# Designing a helical minibinder against 8-oxo-dGTP diphosphatase

A valine in a β-strand, with its backbone available for hydrogen bonding, marks the center of this site on 8-oxo-dGTP diphosphatase. Other valines and two lysines lie around it, and a neighboring helix carries a pair of glutamates.

Target sequence: MEERNTTAGIVRQDGKLLIAKRVEGGPVGGLWEFVGGKCRHCETPEEALVREFEEELGISVVVGKLLATHTFENNHVRYHLGAYEVKRVDSKPITLSVHTEIAWVSFSELDAYTFPPSDQAIISQLR

Starting minibinder, 77 residues: GALRRLMRRYYRLFNETQQRPTPEGRLEGFKRLLAQAAADAASGRRSPAELRFLRGFMRLIREAIADDAEAVRRANQ

Predicted complex (target, then binder):
Amino acid sequence: MEERNTTAGIVRQDGKLLIAKRVEGGPVGGLWEFVGGKCRHCETPEEALVREFEEELGISVVVGKLLATHTFENNHVRYHLGAYEVKRVDSKPITLSVHTEIAWVSFSELDAYTFPPSDQAIISQLR
Amino acid sequence: GALRRLMRRYYRLFNETQQRPTPEGRLEGFKRLLAQAAADAASGRRSPAELRFLRGFMRLIREAIADDAEAVRRANQ
């Protein structure tokens, strides 16, 4: 079975978590997520997160501790999801490309948002 | 490129330090890593992009130090 690494970035600021809503369309359209994505060939999870935050939000970040993991299978691929602490290191405006909005939410407010199952599994470990 | 190699080196060292089994071991390792990053940033040999990375990365290390220092204090009570 093919195996791949995928990532989620957990950004905390002033006690709030950053989440983003995907554009409509596609299998996860309109759902909320922690920003991240699949690792490319020869790309570490940290490199993938730096790239994904630049591409999707237009911001520079550094990546810290691994906070949670989740393994799932989809279409004959086993995905190893790592959720990492992420901090922005610039003050550039956030620009959206594959998301329609962002929100800064407390941990207790997460229940008001709809996440894919993989993100939900990460949330259960963040408490 | 040079930035990518710098990032890979520091992330590897950070992850190895985080995996140490005791908070005392992690604290010692993160203090050494902070000193290494600070010396690197002061070396005069780094591009502006590398310096931005090093400065941001040192903030992450300082937070890890604070966490492990608190864990050490609680273990000694």

All structures and binding outcomes described here are computer predictions, not measurements.

Binder helix 1 spans the target's acidic helix (Glu46, Glu47) and the strand containing that central valine, Val63. Binder helix 3 lies over the target's strands, meeting Val62, Lys65 and Lys87. Each variant makes one replacement in the binder and is compared with the template, the best design so far.

## Helix 1 and the acidic helix

With Y11F, predicted binding is reduced. Tyr11 of the binder rests against target Glu46 and Val63 and hydrogen-bonds to the Val63 backbone. Phenylalanine lacks the hydroxyl for that bond, which this template may depend on, and the variant cannot be placed reliably on the target.

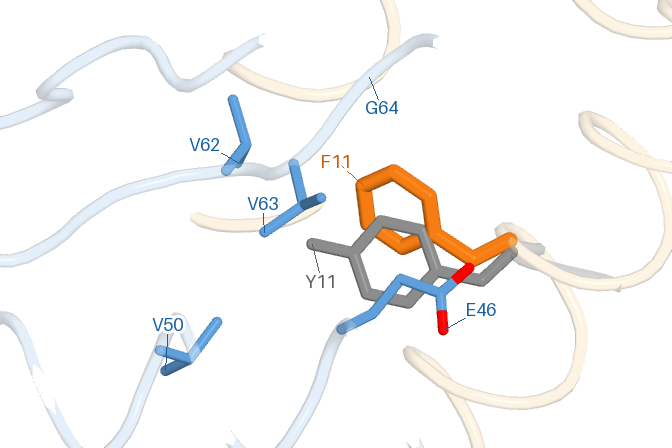
Y11F laid onto the template's pose, with the old side chain in gray, the new one in orange, and target residues including Glu46 and Val63 in blue. Throughout, dashed lines are the polar contacts of just the one model drawn; the text follows the consensus of the predictions, so the two can differ.

R8S is computed to be unfavorable. The binder's Arg8 lies along target Glu47, forms a salt bridge with it and hydrogen-bonds to the backbone of Cys42. Serine is neutral and probably too short to reach either partner, and no dependable complex emerges.

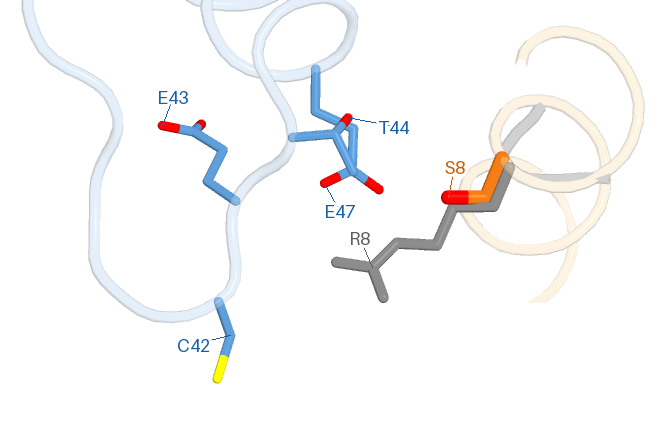
R8S laid onto the template's pose, near target Cys42 and Glu47.

One turn earlier, R4S also reduces predicted binding. Binder Arg4 engages the same Glu47 and Cys42 backbone, and with serine the binding mode becomes uncertain. Apparently neither arginine can cover for the other.

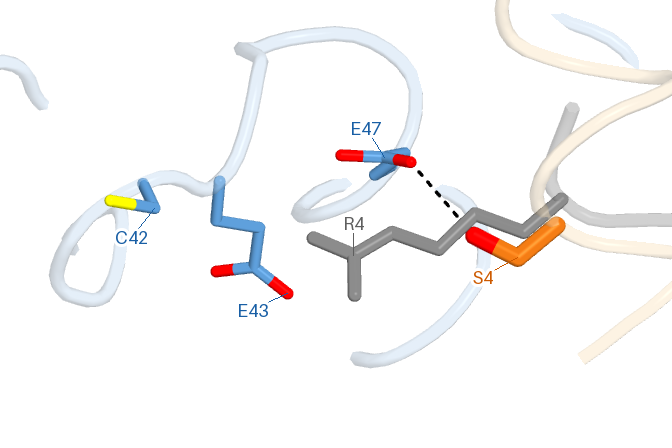
R4S beside target Cys42, Glu43 and Glu47.

N15R greatly improves predicted binding. The hydrogen bond from binder Asn15 to target Glu46 becomes a salt bridge, suggesting that a long, positive side chain suits this carboxylate better than a neutral amide. Elsewhere, binder Gln18 gains a hydrogen bond to the target's Leu66 backbone, and binder Arg59 settles against target Lys87. This variant becomes the template.

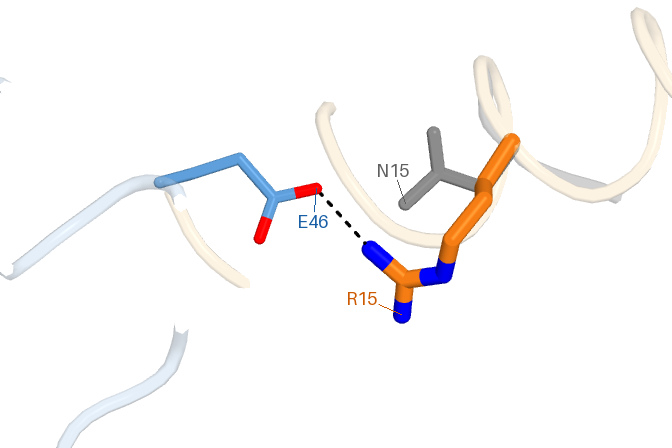
N15R facing target Glu46.

## Helix 1 at the central valine

Y11A is computed to be strongly unfavorable. A methyl group can reproduce neither the tyrosine's packing against target Glu46 and Val63 nor its backbone hydrogen bond, and the binder finds no convincing position.

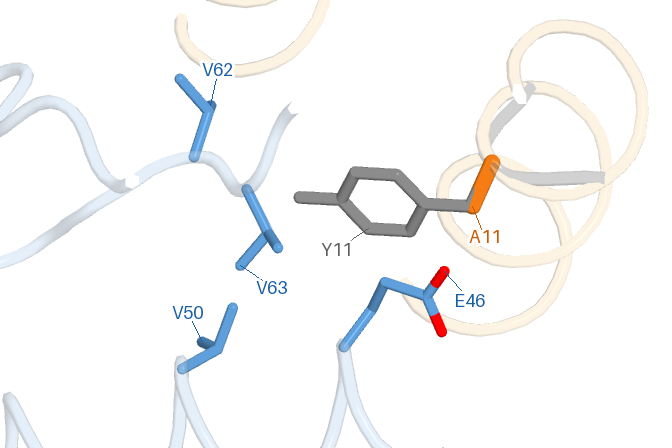
Y11A laid onto the template's pose, near target Glu46, Val50 and Val63.

Predicted binding is also sharply reduced by Y11T, which leaves the arrangement of the complex in doubt. Threonine has a hydroxyl, but presumably holds it too close to the helix to reach target Val63 as tyrosine does.

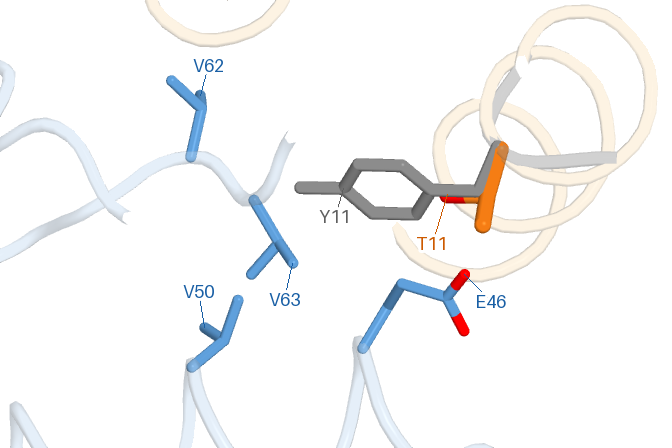
Y11T laid onto the template's pose, near target Glu46, Val62 and Val63.

Y11F, now made alongside Arg15, leaves predicted binding essentially unchanged, and the template keeps tyrosine. The hydrogen bond disappears, but the ring still meets target Glu46 and Val63 and adds Val50. Binder Phe57 gains packing with target Val62, while Arg8 loses its packing with Glu47. The neighboring Arg15 salt bridge may make the hydroxyl dispensable, which would explain why the same replacement fares differently in two templates.

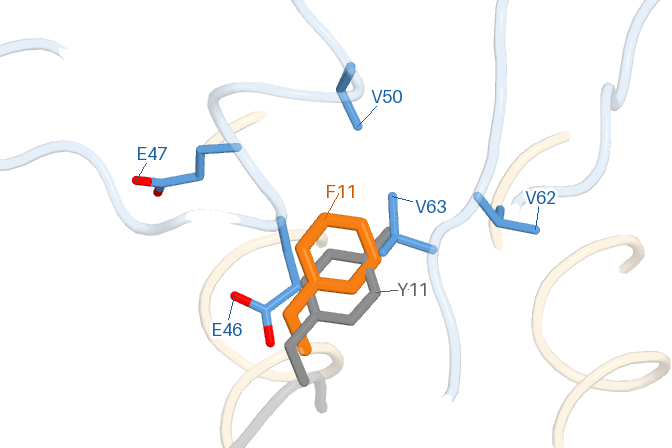
Y11F among target Glu46, Val50 and Val63.

## Helix 3 and the lysine-bearing strands

R59D is computed to be favorable and is carried forward. Binder Arg59 touches target Lys87 and hydrogen-bonds to the backbone of Arg88, placing a positive charge beside two others. Aspartate keeps the Lys87 contact and adds a salt bridge, so better charge matching is the likely benefit. The gain comes even though binder Glu63 loses its own bridge to Lys87 and Leu60 loses contact with target Gly64.

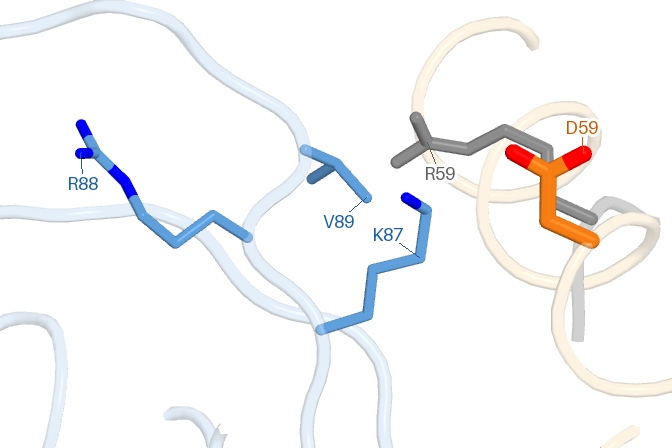
R59D beside target Lys87, Arg88 and Val89.

With D67E, predicted binding is reduced. Either acid forms a salt bridge with target Lys65, so the local contact does not explain the result. The bridge from binder Asp59 to target Lys87 is lost, which may contribute.

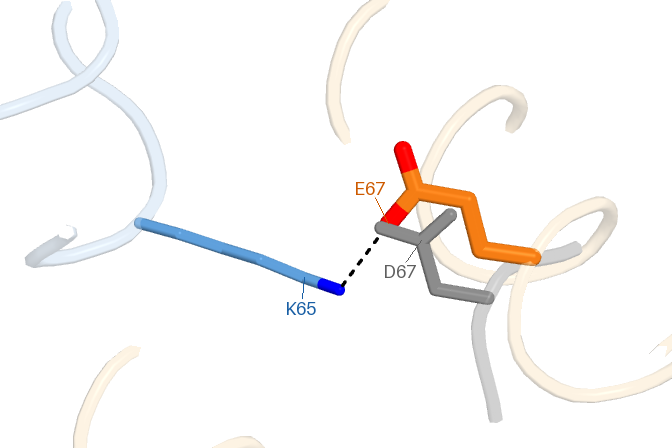
D67E facing target Lys65.

R52W is computed to be highly unfavorable. Binder Arg52 leans on Val89 in a target loop, whereas the tryptophan variant has no trustworthy placement. A broad, rigid ring may not fit where a flexible chain does.

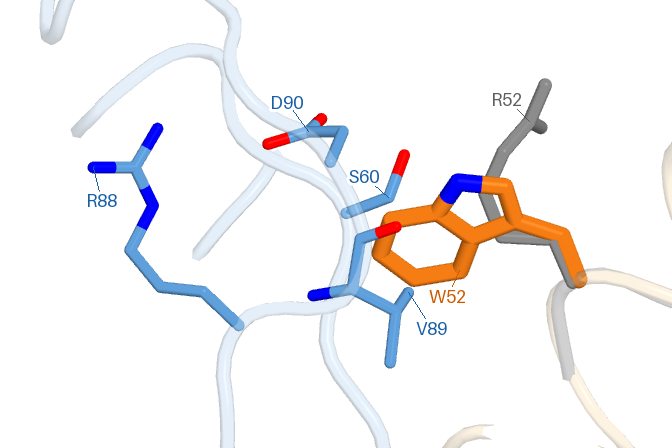
R52W laid onto the template's pose, near target Arg88, Val89 and Asp90.

## Helix 1 along the central strand

Repeated in the Asp59 template, Y11T greatly reduces predicted binding. Threonine touches target Glu46 but loses both the packing and the hydrogen bond with Val63, supporting the idea that it is too short. Binder Leu60 regains target Gly64, while Asp59 loses its salt bridge.

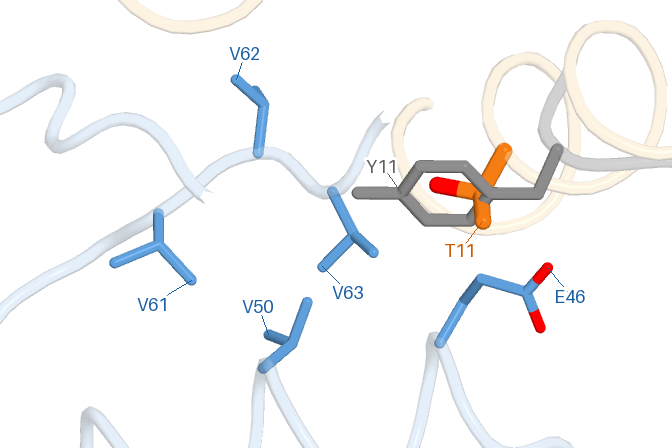
Y11T among target Glu46, Val50 and Val63.

Q18M is computed to be unfavorable. Both side chains lie against target Lys65, but only glutamine hydrogen-bonds to the Leu66 backbone. Since methionine is similar in size, the polar amide seems to be what matters.

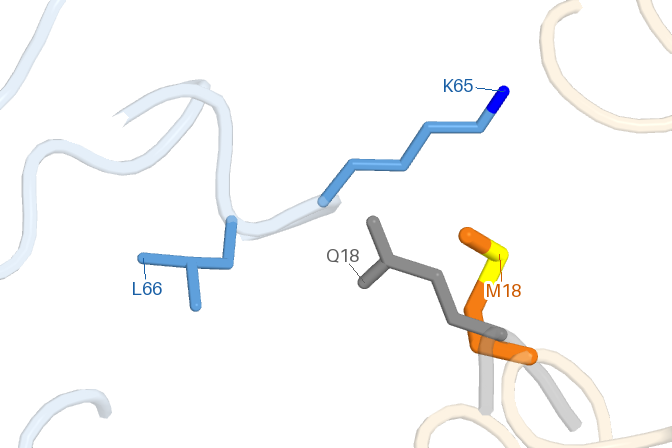
Q18M beside target Lys65 and Leu66.

## Helix 3 across the strand surface

Predicted binding holds about level with L60V, and the template retains leucine. Binder Leu60 covers target Val62, Val63, Glu85 and Lys87, while the smaller valine reaches only Val62 and Lys87. The salt bridge to Lys87 passes from binder Asp59 to Glu63, and Arg52 loses contact with target Val89. The remaining hydrophobic contact appears sufficient.

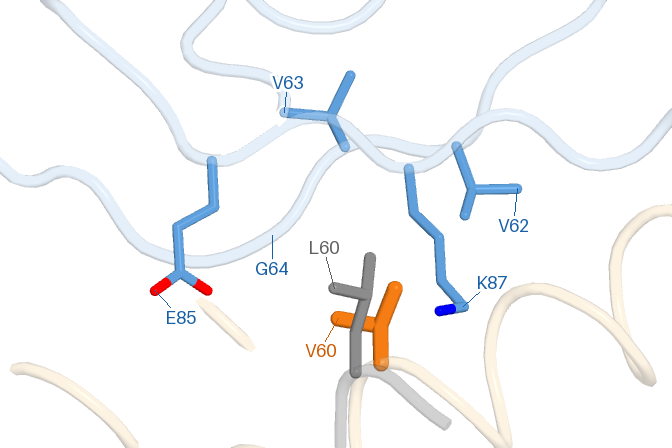
L60V over target Val62, Val63, Glu85 and Lys87.

F57M improves predicted binding and joins the template. Binder Phe57 only grazes target Val62 and Val63, whereas methionine packs against Val62, and binder Leu60 recovers its contact with target Gly64. A flexible hydrophobic chain can probably follow this surface more closely than a rigid ring.

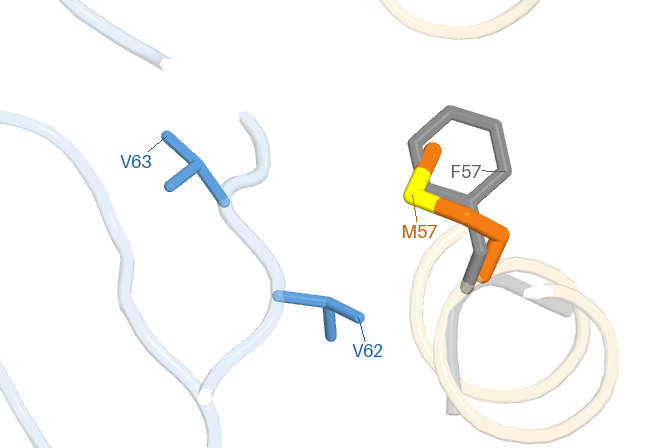
F57M beside target Val62 and Val63.

R52I is computed to be roughly neutral and is not kept. Isoleucine rests on target Val89 as arginine does. This suggests that the position supplies aliphatic contact, with little need for charge, and that tryptophan's difficulty is one of shape.

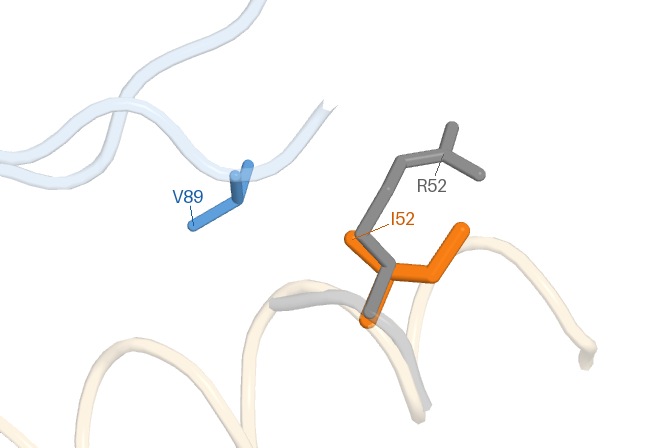
R52I next to target Val89.

In the Met57 template, D67E makes no appreciable difference to predicted binding, so aspartate stays. The salt bridge to target Lys65 persists, binder Phe30 gains contact with that lysine, and Leu60 loses target Gly64. The added packing may offset a cost of the longer acid, but glutamate offers no advantage in either template.

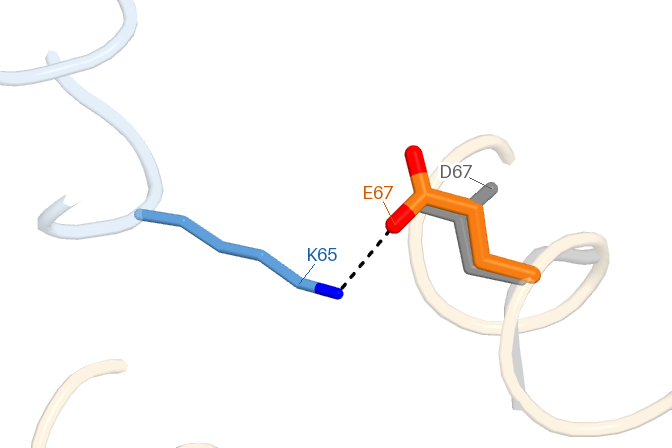
D67E beside target Lys65.

## The middle of helix 1

Y11K is computed to be strongly unfavorable. The tyrosine's contacts with target Glu46 and Val63 vanish, and the binder adopts a different pose, in which lysine touches target Pro27 and hydrogen-bonds to the backbones of Gly26 and Gly29. A slender, charged chain seems unable to stand in for the ring at the original site.

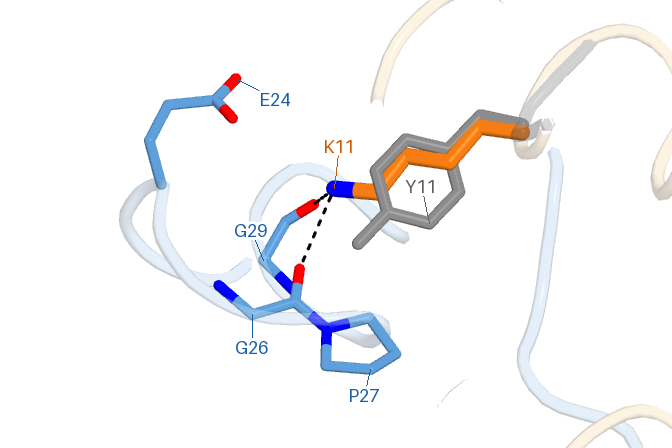
Y11K with the template laid onto the new pose, near target Gly26, Pro27 and Gly29.

## The whole interface

The best design overall combines N15R, F57M and R59D, and its predicted binding is greatly improved over the start. Its complex is modelled with confidence. In that model, binder Asp59 touches target Lys87 without a salt bridge, so removing the arginine's positive charge may matter more than forming a particular ion pair.

Final sequence: GALRRLMRRYYRLFRETQQRPTPEGRLEGFKRLLAQAAADAASGRRSPAELRFLRGMMDLIREAIADDAEAVRRANQ

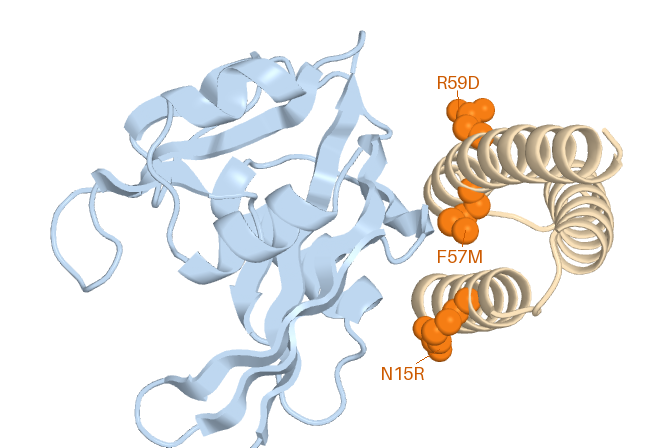
The final complex, with the target in pale blue, the binder in pale orange, and the side chains introduced by N15R, F57M and R59D as orange spheres.

On binder helix 1, the predictions favor an aromatic ring at position 11 against target Glu46 and Val63, with tyrosine the safer choice and phenylalanine tolerated alongside Arg15. They also favor arginines at 4 and 8 for target Glu47, arginine at 15 for Glu46, and glutamine at 18 for the Leu66 backbone.

On helix 3, they favor methionine at 57 and leucine or valine at 60 over target Val62, arginine or isoleucine at 52 against Val89, and aspartates at 59 and 67 facing Lys87 and Lys65. They argue against small residues or lysine at 11, serine at 4 or 8, methionine at 18, tryptophan at 52, and a positive charge at 59 beside the target's Lys87.